The target was the heat shock protein HspQ from Planctomycetota, possibly a single domain of it.

Target sequence: MRKVEGDSMTGGDDEIFDDLPRFVPGQLVRHRRYGYRGVVVDFDMRCQADDDWYRSNRTQPDRDQPWYHVLADGSSAVTYAAESSLEDDVISAPVRHPVVDRFFEPFDSGAGRYDRNDQPWQGWMQS

The site combined strand residues, including G35, Y36 and A72, with loops carrying R32 to Y34, N57, R58 and D73 to A77. The binder was an 80-residue helical miniprotein that faced this surface with helices 1 and 3.

Starting binder sequence: QLYTLQALMDFIYDLAAENPGLSKEELYELVRAFLEEAYENGQLDPGFPYTFDTDFAFMKSVVDHVYDEVAEERRRRRRQ

A model of the two together, with the target as the first chain:
């Protein structure tokens, strides 16, 4: 994203474009390194994991990008992954996860995504 | 010391990369044995739900993907 120099009528526009996440809640994603697929339930504009967790991983994707909470298909796990570690999932099938129905309306097979409901996310991995 | 899901997936990747003589089946069995022990000893992060059959199916899918990725990387390097 390009930064506009000079007199911007709306300085907030630069912040919005600089920080826009690539994925949104309800979108299906796949992890590039590990190959699992899942649905984004929430995200942070910067990594919120503590330094001990971050440094304990094999890789350390840049903290200064969006990081996503993902309900991993075929599991009961919730993962936390950097934007650079994720790609669009092309399977367009529902995610099997014990809490998917808590946070989403039924899978929209026509759109290949979920629609987020109003249930707040309070994922444990954020502490 | 608790193992996070991320750490376990990294362990699988490292195990495959450091042991090119393992078959995929051998990798599965090593990962399964490790998870069973960690589960029994309470060493899995509380956010790593214990639905063993479901979570092992997930970890098996990670093993499948990682094994193939590491093998492909190895073949590319040999062609240099």
């Amino acid at each position: 994203m390009r930064k506009v120099e000079g007199d911007s009528m709306t300085g907030g526009d630069d912040e919005i474009f600089d920080d826009l996440p690539r994925f949104v809640p309800g979108q299906l994603v796949r992890h590039r390194r590990y190959g699992y697929r899942g649905v984004v339930v929430d995200f942070d504009m910067r990594c919120q994991a503590d330094d001990d967790w971050y440094r304990s991983n094999r890789t350390q994707p840049d903290r200064d990008q969006p990081w996503y909470h993902v309900l991993a298909d075929g599991s009961s796990a919730v993962t936390y992954a950097a934007e650079s570690s994720l790609e669009d999932d092309v399977i367009s099938a529902p995610v099997r996860h014990p809490v998917v129905d808590r946070f989403f309306e039924p899978f929209d097979s026509g759109a290949g995504r979920y629609d987020r409901n109003d249930q707040p996310w309070q994922g444990w991995m954020q502490s | 010391q608790l193992y996070t899901l991320q750490a376990l997936m990294d362990f699988i990747y490292d195990l495959a990369a450091e042991n090119p003589g393992l078959s995929k089946e051998e990798l599965y069995e090593l990962v399964r044995a490790f998870l069973e022990e960690a589960y029994e000893n309470g060493q899995l992060d509380p956010g790593f739900p214990y639905t063993f059959d479901t979570d092992f199916a997930f970890m098996k899918s990670v093993v499948d993907h990682v094994y193939d990725e590491v093998a492909e990387e190895r073949r590319r390097r040999r062609r240099q």

All structures and binding effects described here came from computation, and none was measured. Each mutant was compared with the parent sequence, meaning the best design up to that point, and all changes were in the binder.

## Mutant 1: D55N

D55N, in helix 3, sharply decreased predicted affinity. D55 had only grazed target S75 and S76, yet with the neutral amide the binder could not be placed reliably. The carboxylate may have mattered, although such faint contacts did not explain so large an effect.

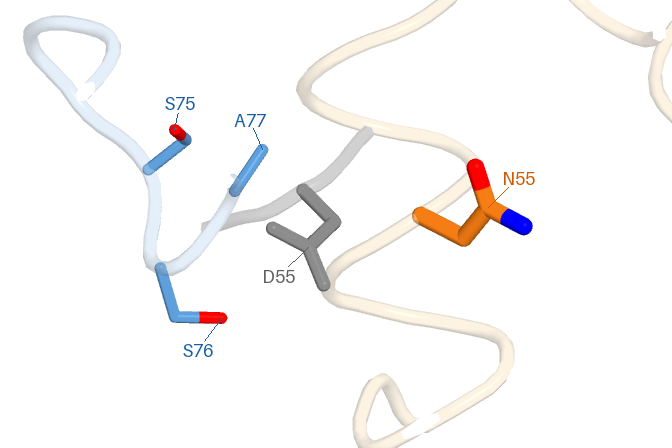
D55N is shown near target S75, S76 and A77, with the old side chain gray, the new one orange and target residues blue. These views use one predicted model apiece and draw its polar contacts as dashes; the description keeps to bonds found in a majority of the models.

## Mutant 2: Q6R, D10Y, D55V, V66A

Together, Q6R, D10Y, D55V and V66A were expected to reduce affinity greatly. In helix 1, Q6 and D10 had hydrogen-bonded to target Y34, and D10 had formed a salt bridge with target R33. Removing acids and adding an arginine plausibly suited this basic surface poorly, but no dependable complex emerged and no single change could be blamed.

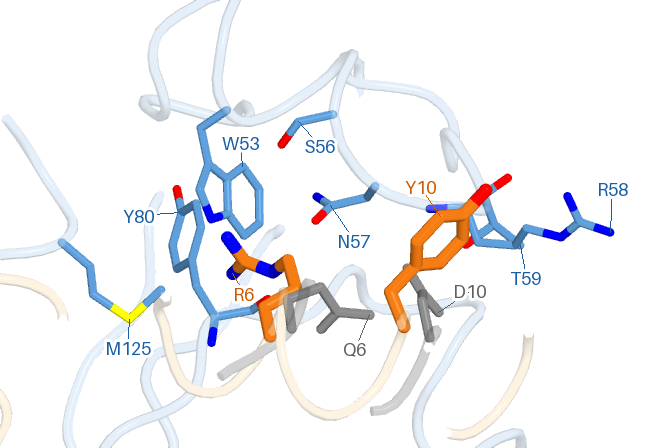
Q6R and D10Y are overlaid on the parent's pose, near target residues including W53, N57 and R58.

## Mutant 3: L30I

L30I left predicted affinity essentially unchanged. Neither side chain at this helix 2 position made lasting contact with the target, and the parent sequence was kept.

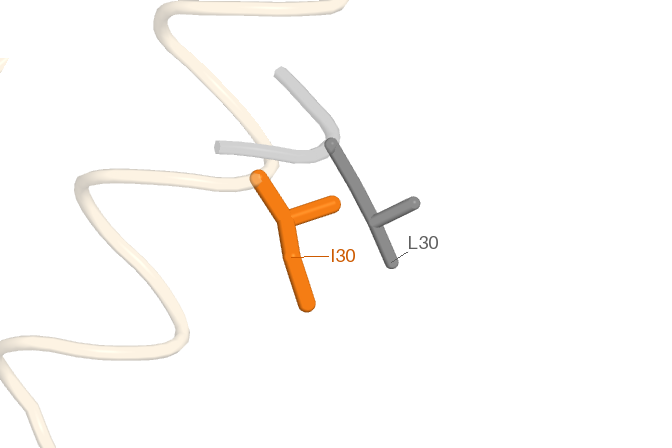
L30I is shown, with no target residue close enough to draw.

## Mutant 4: L5E, G47N, F48Y, F58Y

Predicted affinity fell steeply with L5E, G47N, F48Y and F58Y. F58, in helix 3, had rested against target Y36, A72 and S75, while L5 only brushed the target and loop residues 47 and 48 made no steady contact. An added hydroxyl at 58 might have fitted badly, but the binding mode was uncertain and the changes were not separated.

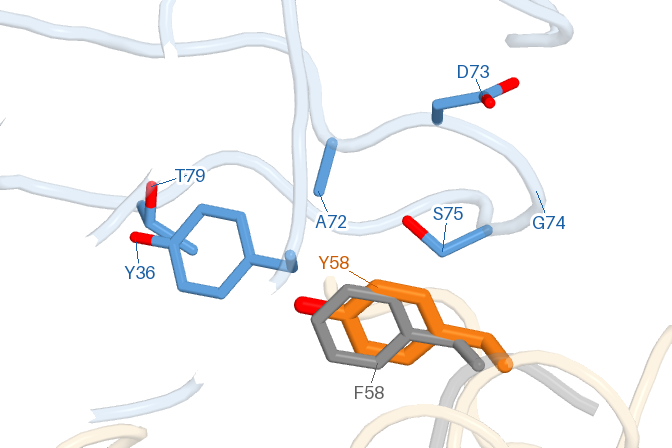
F58Y is overlaid on the parent's pose, near target Y36, A72 to S75 and T79.

## Mutant 5: G47P, T54F, H65W, V66I

The combination of G47P, T54F, H65W and V66I decreased predicted affinity. In helix 3, W65 kept the histidine's packing on target Y34 and G35 and also reached target R30, whereas F54 lost the threonine's contact with target S75. P47 and I66 altered no contacts. The lost packing or a stiffer loop could have outweighed any benefit from the larger ring.

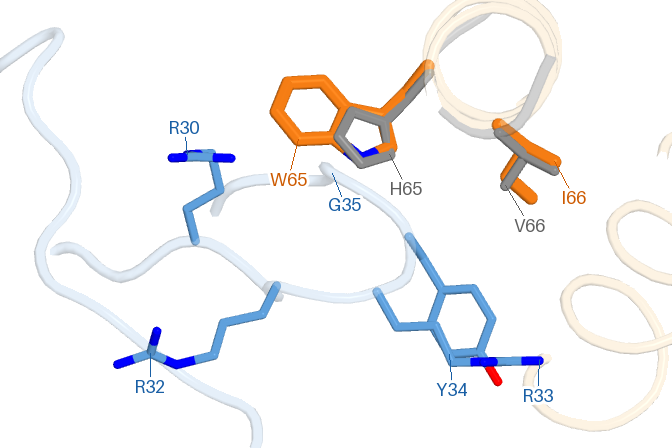
H65W and V66I are shown beside target R30 and R32 to G35.

## Mutant 6: A7M, T51N, D55E, V62T

A7M, T51N, D55E and V62T jointly increased predicted affinity. Where D55 had hardly reached, E55 hydrogen-bonded to target S75 and S76, including the S76 backbone, and packed against S75. M7 stayed marginal, N51 had no steady partner, T62 loosened the contact with target Y34, and binder T54 left target S75. Glutamate's extra reach was a plausible cause, though this mutant did not isolate it. All four changes entered the parent sequence.

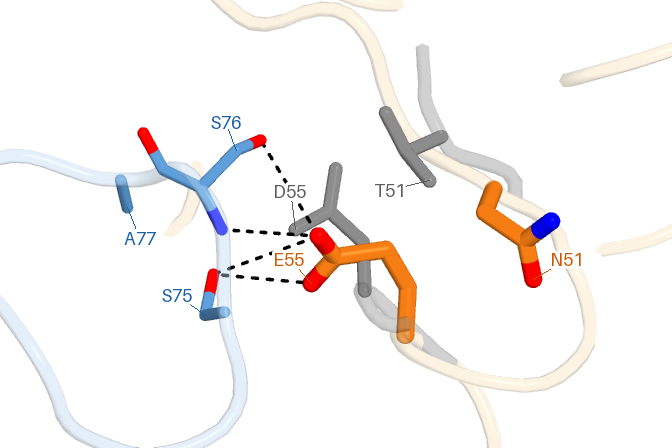
D55E and T51N are shown with target S75, S76 and A77.

## Mutant 7: F58L

F58L was expected to reduce affinity substantially. The phenyl ring had covered target Y36 and A72 through S75, but leucine retained only Y36 and S75. Binder E55 also lost its hydrogen bond to target S75, and binder D14 its packing on target R58. A broad, flat ring apparently seated helix 3 better than a smaller, branched side chain.

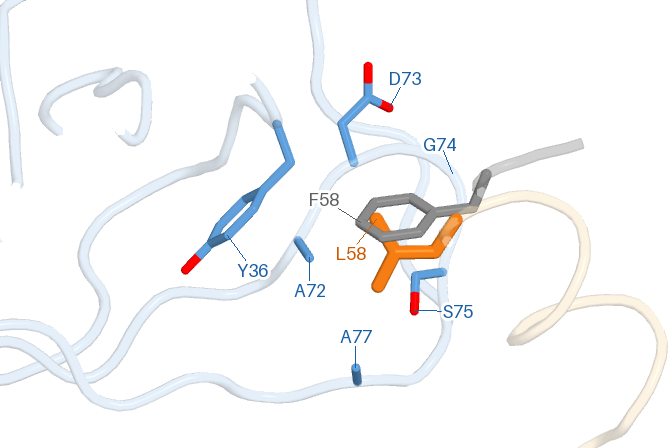
F58L is shown against target Y36, A72 to S75 and A77.

## Mutant 8: H65F

With H65F, predicted affinity increased. Histidine had hydrogen-bonded to the backbone of target R32 and packed on target Y34 and G35. Phenylalanine gave up that bond but extended the packing to target R33, while binder D14 stopped packing on target R58. Nonpolar coverage of this turn seemed worth more than the hydrogen bond, and F65 was carried forward.

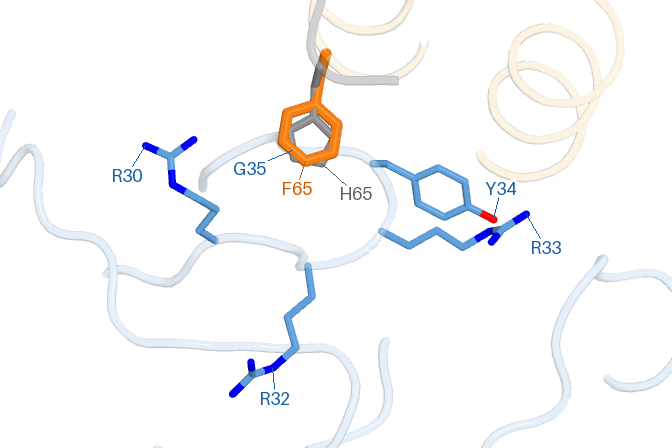
H65F is shown beside target R30 and R32 to G35.

## Mutant 9: L5T

L5T, in helix 1, was expected to enhance affinity. Both side chains packed on target A77. Elsewhere, binder F65 gained contact with target R32, and binder Q6 lost a hydrogen bond to target N57. The smaller residue may have let the binder settle differently, but the contacts offered no clear explanation. T5 joined the parent sequence.

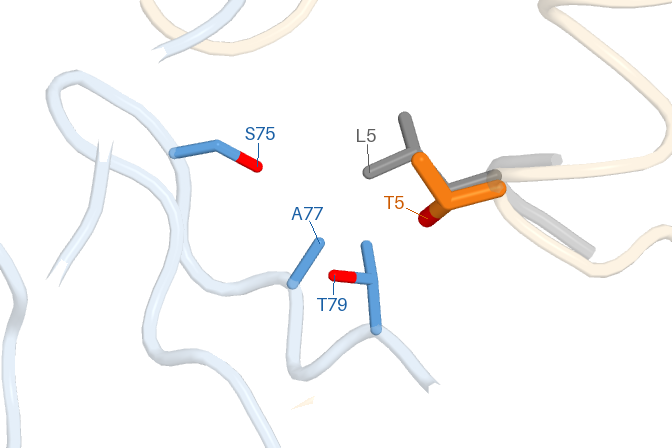
L5T is shown near target S75, A77 and T79.

## Mutant 10: F11I

Predicted affinity held about level with F11I. This helix 1 position had no stable target contact before or after. Binder Y13 gained a hydrogen bond to the backbone of target R33 without evident benefit, and the change was not kept.

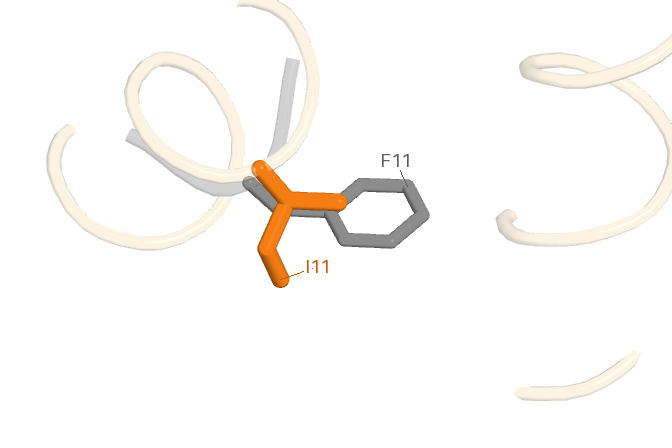
F11I is shown, with no target residue within drawing range.

## Mutant 11: Q6S, D14E, P49K, F58W

A large decrease in predicted affinity followed Q6S, D14E, P49K and F58W. Every replaced residue had touched the target: Q6 at Y34 and N57, D14 through a salt bridge to R58, P49 at P98, and F58 around Y36 and A72. Tryptophan may have been too bulky, but without a trustworthy model of the complex, any of these changes could have been responsible.

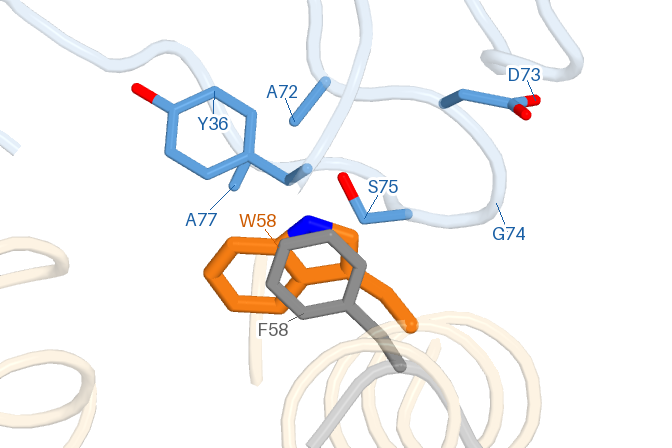
F58W is shown with target Y36, A72 to S75 and A77.

## Mutant 12: Y13Q

Y13Q, in helix 1, strongly decreased predicted affinity. Tyrosine had packed on target R33 and R58, whereas glutamine hydrogen-bonded to R33 and shifted toward target Y34. Binder Q6 and F48 gained contacts, but binder E55 lost target S75 and binder F65 lost target R32. Aromatic rings stack well against arginine, and the new polar contacts apparently could not replace that support.

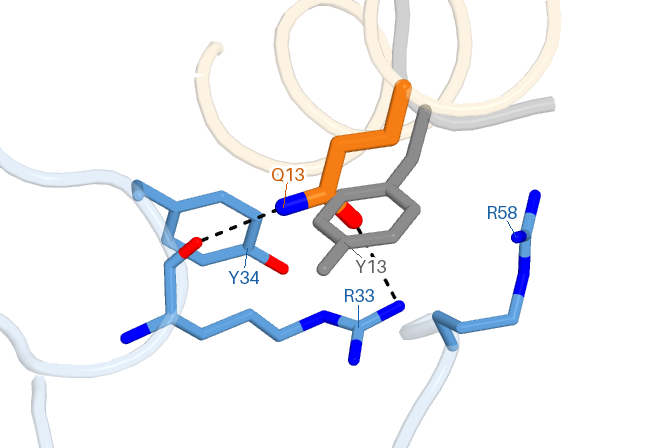
Y13Q is shown among target R33, Y34 and R58.

## Mutant 13: M9A, P46F, E55Y, F65A

M9A, P46F, E55Y and F65A were together expected to reduce affinity severely, and the binder found no convincing position. The alanines removed side chains that had covered target Y34 and Y36 (M9) and target R32 to G35 (F65). E55Y removed the carboxylate serving the target's serines, while P46 had made no steady contact. Several losses probably added up.

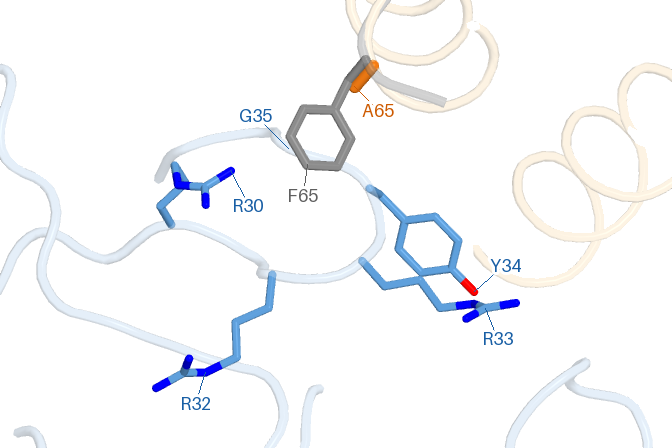
F65A is overlaid on the parent's pose, beside target R30 and R32 to G35.

## Mutant 14: E55N

E55N lowered predicted affinity by a wide margin. Glutamate's hydrogen bonds to target S75 and S76 disappeared, and asparagine formed no lasting contact. Being shorter and uncharged, it probably lacked both the reach and the strength as an acceptor that this loop favored.

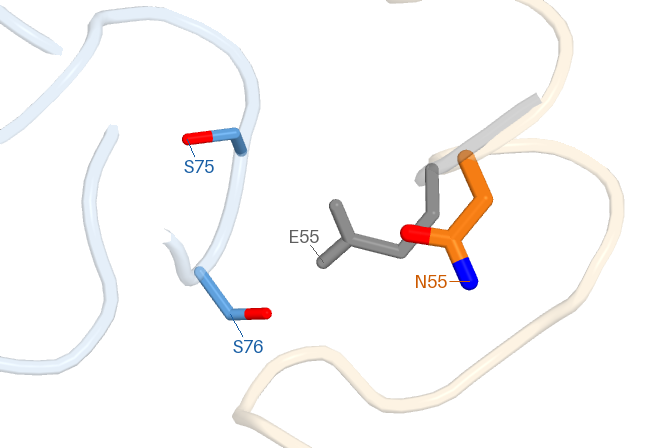
E55N is shown near target S75 and S76.

## Mutant 15: E55D

Predicted affinity also dropped sharply with E55D. Aspartate still hydrogen-bonded to target S76 but lost target S75, and binder F65 slipped from target R32. Because the charge was preserved, this result pointed to side-chain length and supported a role for D55E in mutant 6.

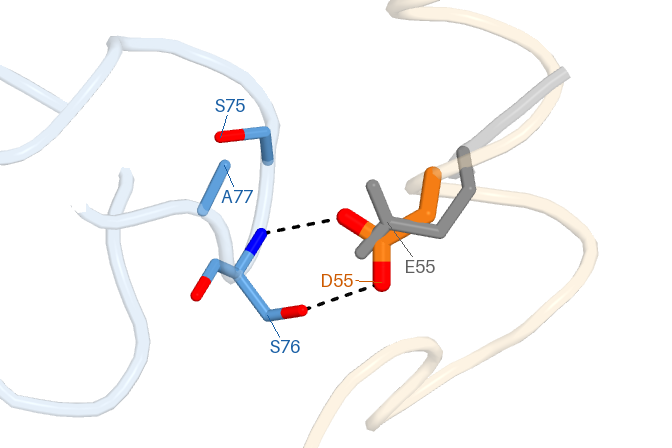
E55D is shown near target S75, S76 and A77.

## Mutant 16: Q6G, E55D, F58Y, F65L

Q6G, E55D, F58Y and F65L caused a large decrease in predicted affinity and left the binding mode unresolved. All four positions had contacted the target, Q6 and F65 around Y34, and E55 and F58 around S75. E55D had been very costly alone, so little could be inferred about the other changes.

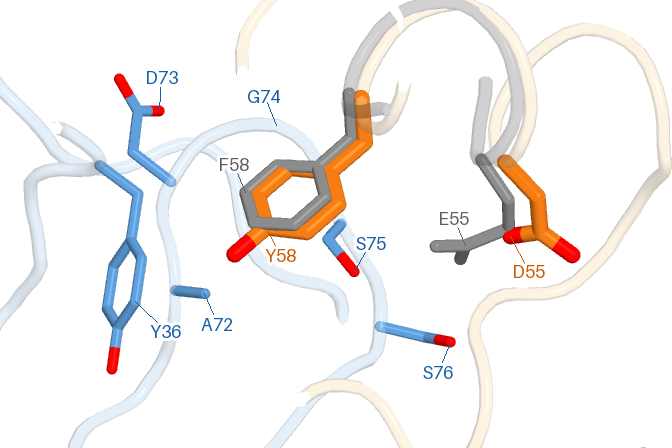
F58Y and E55D are overlaid on the parent's pose, near target Y36 and A72 to S76.

## What the predictions favored

The best design was mutant 9, carrying L5T, A7M, T51N, D55E, V62T and H65F. Its interface was modelled with confidence, and its predicted affinity was far above that of the starting binder.

Final binder sequence: QLYTTQMLMDFIYDLAAENPGLSKEELYELVRAFLEEAYENGQLDPGFPYNFDTEFAFMKSTVDFVYDEVAEERRRRRRQ

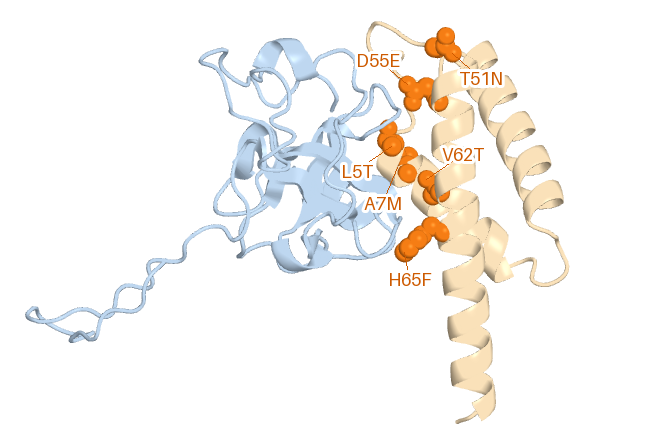
The final complex is shown with the target pale blue, the binder pale orange and side chains that differ from the start as orange spheres.

In helix 3, the predictions favored a long acidic side chain, E55, reaching target S75 and S76. They also favored phenylalanine at binder position 58, against target Y36 and A72, and at 65, across target R32 to G35.

In helix 1, they favored aromatic Y13 against target R33 and R58, and threonine over leucine at position 5 beside target A77. Binder Q6, M9, D10 and D14 completed the modelled interface around target Y34 and R58, but were never changed individually. Conservative hydrophobic swaps away from the interface, at binder positions 11 and 30, made little predicted difference.

The changes to avoid, according to the predictions, were shortening or neutralizing E55, replacing F58 with leucine, and trading the ring of Y13 for an amide. Every mutant that altered F58 had much lower predicted affinity, although tyrosine and tryptophan were tried there only alongside other changes.